Student: The target is a MarR family winged helix-turn-helix transcriptional regulator from Rhodobacterales: MTSNPEVPKFDQDRVQRGRDIYDLCSAISKESMKRRQAQLGLIGLSAGTASFIRAVGDREDLTLSDVARALRVETATLSSLAVRMERDGLLIRQPSPKDKRAMLLCLTPRARELGQQAELIANVELADVTYGLSEPEQIQLVKSLKHVLQNLDDISM

The starting minibinder is: MKKTIFELRKEAREVRQEIFELAEKAKNPEMRKFLRKLFIDFLRLPFEVLYMGATEEELEEAAEIIEEVRELLEELKEEVEELNSQ

Backbone model:
């Protein structure tokens, strides 16, 4: 028996499984976005508009900065979308009682209806995506992906 | 022979796709509005009825609804083509 074991060899099968996970997650993300954009297009929504509607929800105390923070984008990026949404009757902006320079956002009833339709579209697809997997398989898949994500968060660049 | 929930979910997905595609083809505004509503209403079926705990009776009712919509779609396909040619 050696007193200094050899350094463990690099596991090529483990590396390949990690690559497969990355490739599959990327493909799933791209395909799901493509499908969602097509179906939202039927009801006249872009994916950006649908995300904006979901972020505001029933709230009436949000500024554009608040929505930008929730969506993890710059406020300037959302500014043109907000203007288009106002034009299209989906959004109302009003001065804040607390700060006249701040504008509060409110969804119109039309936007709320479209948001509900967008959520129904998304929920039906999400219920379908695990077809052929048992409930325990679904639960384990989610748990395993969370673990992979945590490993990425822990790894120093 | 009764259909399994998996077969019914597959059929519901096929019908849903047909409604979607027909709505994209429809040029007449009233027909397009009708097809959009049909699409949204039909989306509720796999969410509300076709779940793993559904009873046999619920599955039979879902199967009847799917078939009724298939028959309606055959009529609507003809109507869309007629309206598009105007």

How does it sit?

Tutor: All structures and binding changes here are computed predictions, unconfirmed by measurement. On the binder's first helix, F20 lies against target A38, Q39 and L42, while R13 and R16 meet target D128. On its second, I40, L43, R44, P46 and F47 cover a helical patch that includes target L120, I121 and V124.

Student: What do the binder swaps L43V and R44W do?

Tutor: They are predicted to be damaging. L43 originally touches target L120, I121 and V124, and R44 touches L120. The variant has no reliable pose, so neither swap can be singled out. The start remains the working design.

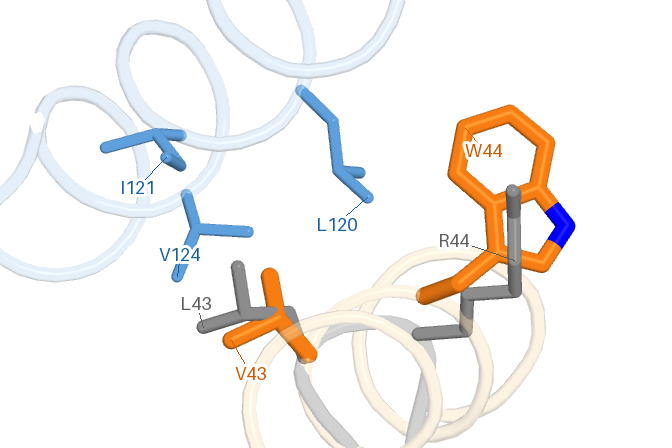
L43V and R44W near target L120, I121 and V124, with old side chains gray, new ones orange and target residues blue. In every panel, a dashed line is a polar contact in that particular model; the text counts only contacts that most of the models share.

Student: And F6N with P46H?

Tutor: This design is predicted to bind much more tightly and becomes the working design. Position 6 still grazes target Y131, and position 46 still rests on target V124. Elsewhere, R16 gains a salt bridge to target E125, though it nears positive R35, and binder Y51 gains contact with target D128. The pair may help by resettling the interface.

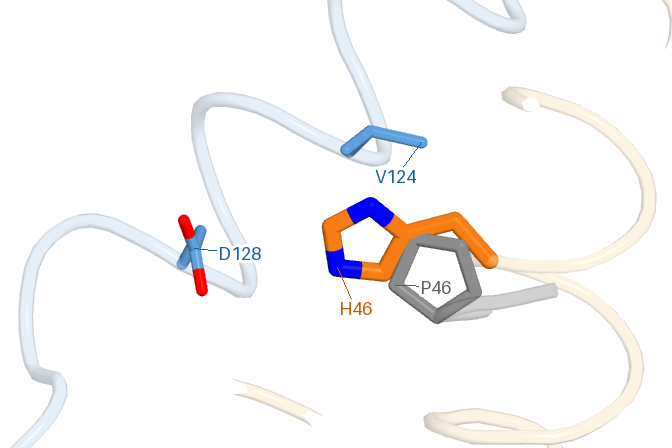
P46H beside target V124 and D128.

Student: What about L43R with Y51F?

Tutor: It is predicted to be very damaging, and no dependable pose emerges. Arginine may put charge against the greasy target patch that L43 covers, while phenylalanine lacks the hydroxyl for Y51's hydrogen bond to target D128.

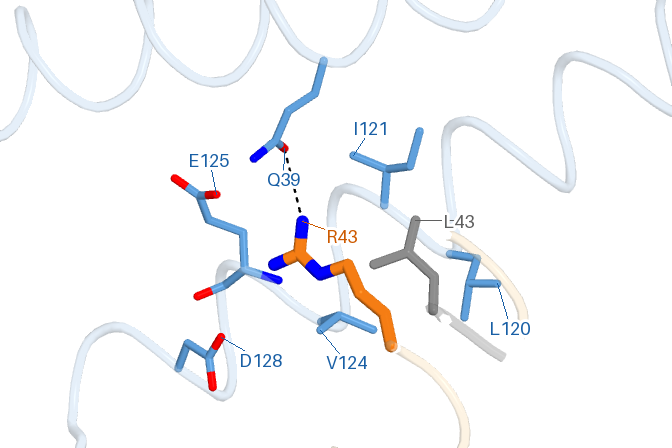
L43R among target L120, I121, V124 and E125.

Student: How does R36H fare?

Tutor: The design is predicted to bind more weakly. R36, on the second helix, only brushes target L42, whereas histidine presses against it and hydrogen-bonds to its backbone. These added contacts do not explain the loss.

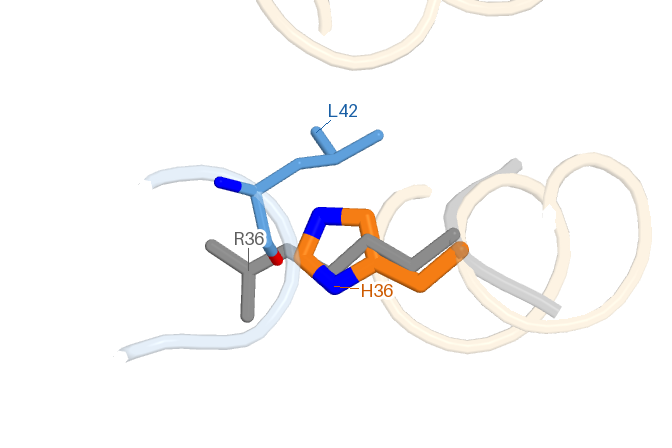
R36H beside target L42.

Student: And F20G?

Tutor: Much weaker binding is predicted. The ring spans target A38, Q39 and L42, but glycine scarcely reaches L42. Binder A23 and Y51 also lose packing. Removing the side chain probably leaves a gap, and glycine may loosen the helix.

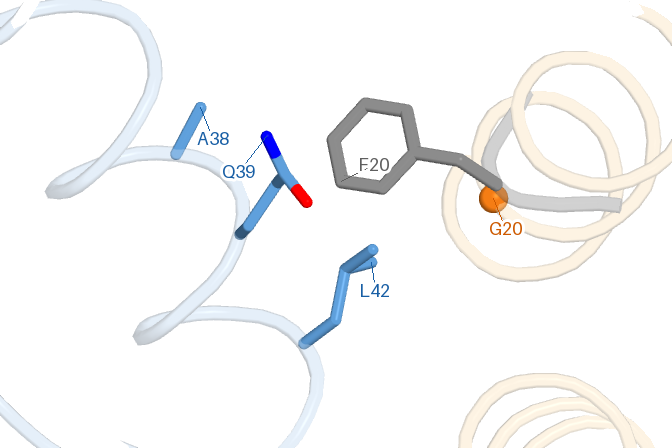
F20G opposite target A38, Q39 and L42.

Student: What if F20I comes with A23Y?

Tutor: That is predicted to be strongly damaging. Of F20's partners, isoleucine keeps only target Q39, while Y23 touches target L42 as alanine does. New contacts from binder F39 to target I43 and I121 apparently cannot compensate.

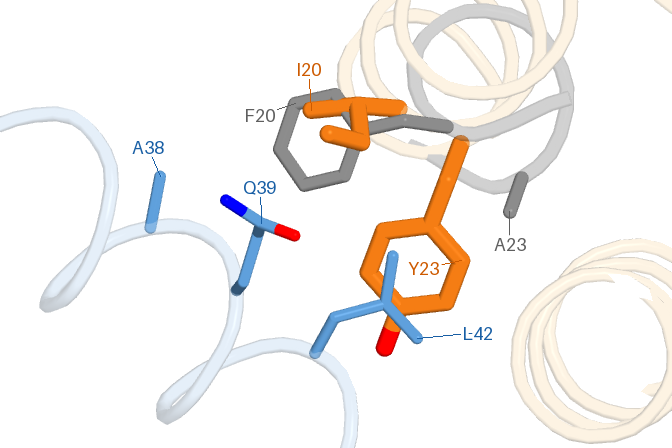
F20I and A23Y facing target A38, Q39 and L42.

Student: How about H46N and Y51R?

Tutor: This design is predicted to bind far more weakly. N46 stays on target V124, but R51 gives up tyrosine's hold on target A127 and D128, and R16 loses its bridge to target E125. Either swap could contribute.

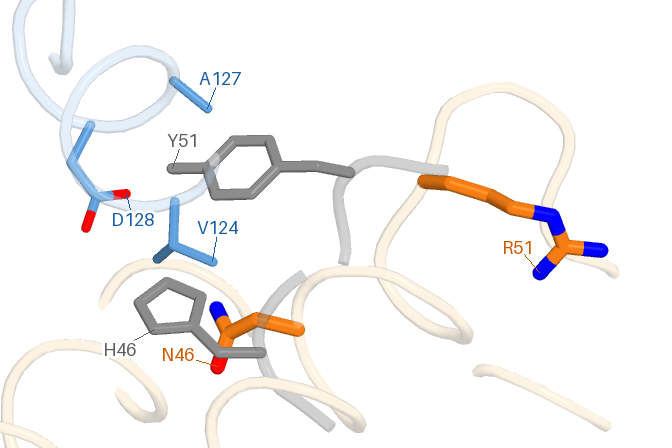
H46N and Y51R near target V124, A127 and D128.

Student: And F39Y with R44M?

Tutor: The pair is predicted to be damaging. Position 39, on the second helix, keeps target L42 but loses Q39. Methionine still meets target L120. The cost could lie in the added hydroxyl or the removed charge.

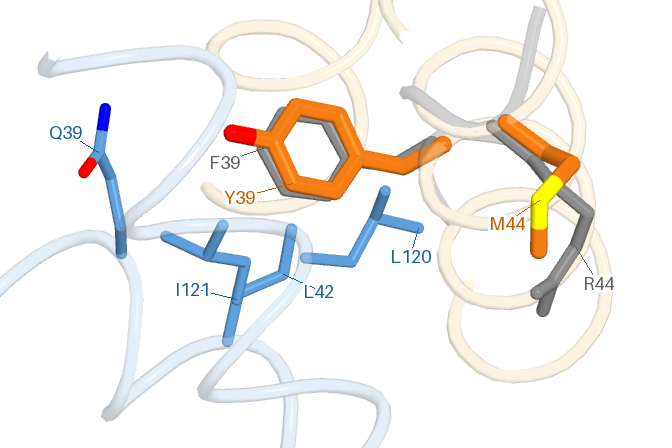
F39Y and R44M with target Q39, L42, L120 and I121.

Student: What happens with R36V and L43S?

Tutor: Together they are predicted to be advantageous, giving a new working design. Valine settles onto target L42, which arginine hardly reaches, while serine keeps only target L120. Binder F39 gains target I121, R9 gains target Y131, and R13 bonds to the backbone of target D128, although R16 loses its bridge there. A smaller residue at 43 may let the helices sit differently, but the two swaps' effects cannot be separated.

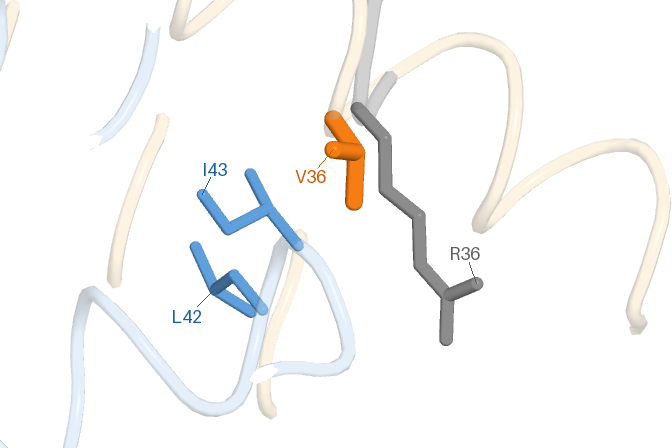
R36V beside target L42 and I43.

Student: And V36W with S43W?

Tutor: They are predicted to be severely damaging, with no trustworthy pose. Two bulky rings may not fit where valine meets target L42 and serine meets target L120.

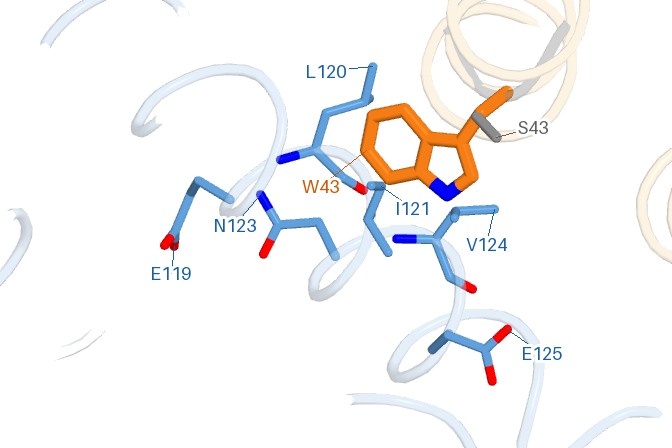
S43W laid onto the earlier design's pose, near target L120, I121 and V124.

Student: What does F39W do?

Tutor: It is predicted to tighten binding and joins the working design. Tryptophan touches the same target residues, Q39, L42 and I121, while binder S43 leaves target L120. The larger ring plausibly fills that space better.

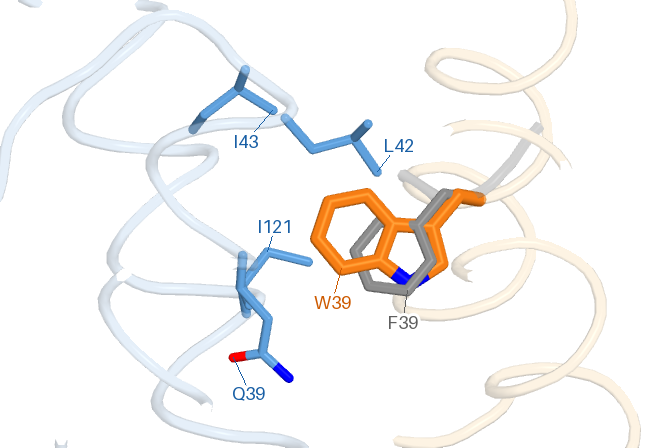
F39W among target Q39, L42, I43 and I121.

Student: How about R13A?

Tutor: The design is predicted to bind more weakly. Arginine lies against target Y131 and holds target D128 through a salt bridge and a backbone hydrogen bond. Alanine just skims D128, and binder N6 and R9 lose contacts with Y131. R16 regains its bridge to D128, apparently too little to compensate.

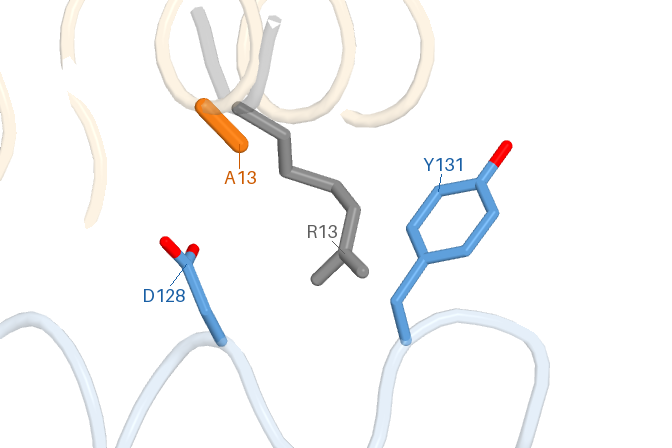
R13A near target D128 and Y131.

Student: And Y51L?

Tutor: It is predicted to be damaging. Tyrosine covers target A127 and hydrogen-bonds to D128, whereas leucine finds no lasting contact. This suggests that the ring's reach, its hydroxyl or both matter.

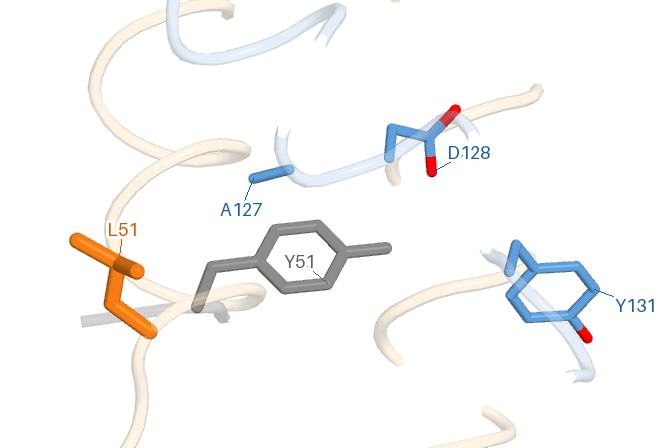
Y51L near target A127, D128 and Y131.

Student: What about E24L with F47Y?

Tutor: They are predicted to be tolerated, with little change, so the working design stays as it is. Leucine makes fuller contact with target L42, and binder Q17 gains a hydrogen bond to target R35. Either ring at 47 covers target L120, N123, V124 and A127.

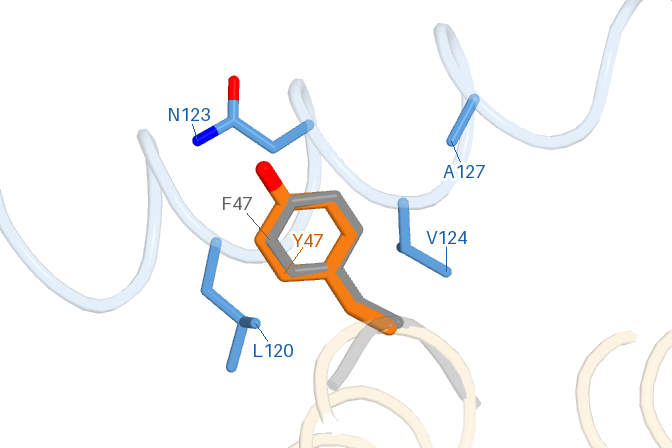
F47Y against target L120, N123, V124 and A127.

Student: And R16K with F20V?

Tutor: This design is predicted to bind much more weakly. Lysine bridges to target D128 instead of E125, and valine retains only a glancing touch on target L42. Binder N6, R9 and R13 lose contacts too. The result fits the other F20 replacements, though R16K may share the blame.

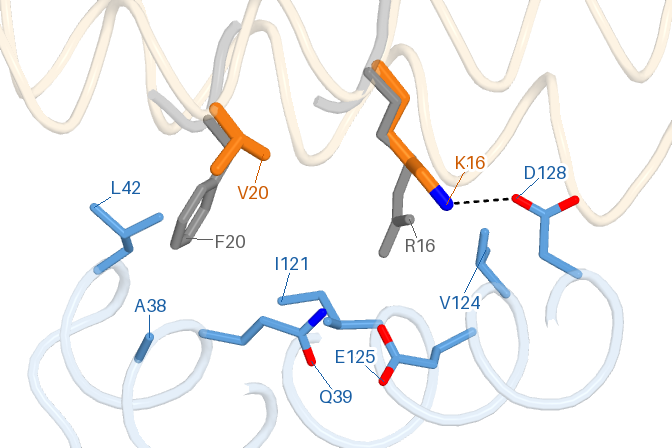
R16K and F20V with target A38, Q39, L42, E125 and D128.

Student: Which design comes out best overall?

Tutor: The one carrying F6N, R36V, F39W, L43S and P46H, predicted to bind far more tightly than the start: MKKTINELRKEAREVRQEIFELAEKAKNPEMRKFLVKLWIDFSRLHFEVLYMGATEEELEEAAEIIEEVRELLEELKEEVEELNSQ

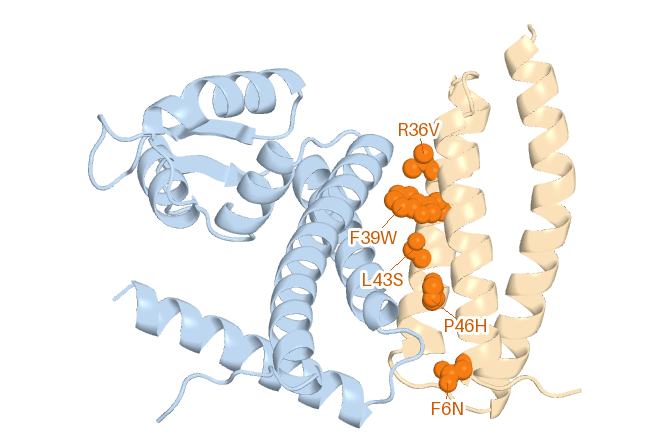
The final complex, with the target pale blue, the binder pale orange and side chains that differ from the start as orange spheres.

Student: So what does this target want from a binder?

Tutor: The predictions favor aromatic rings around target Q39 and L42, supplied by binder F20 and W39, with W39 also reaching target I121. They favor R13 and Y51, long side chains that can hydrogen-bond to target D128. Between these patches, binder R16, H46 and a ring at 47 cover target V124. N6 with H46, and V36 with a small S43, are supported only as pairs.

They disfavor shrinking F20, trimming R13, replacing Y51 with leucine or placing histidine at 36. Arginine or tryptophan at 43 also looks risky, though each appears only alongside another swap.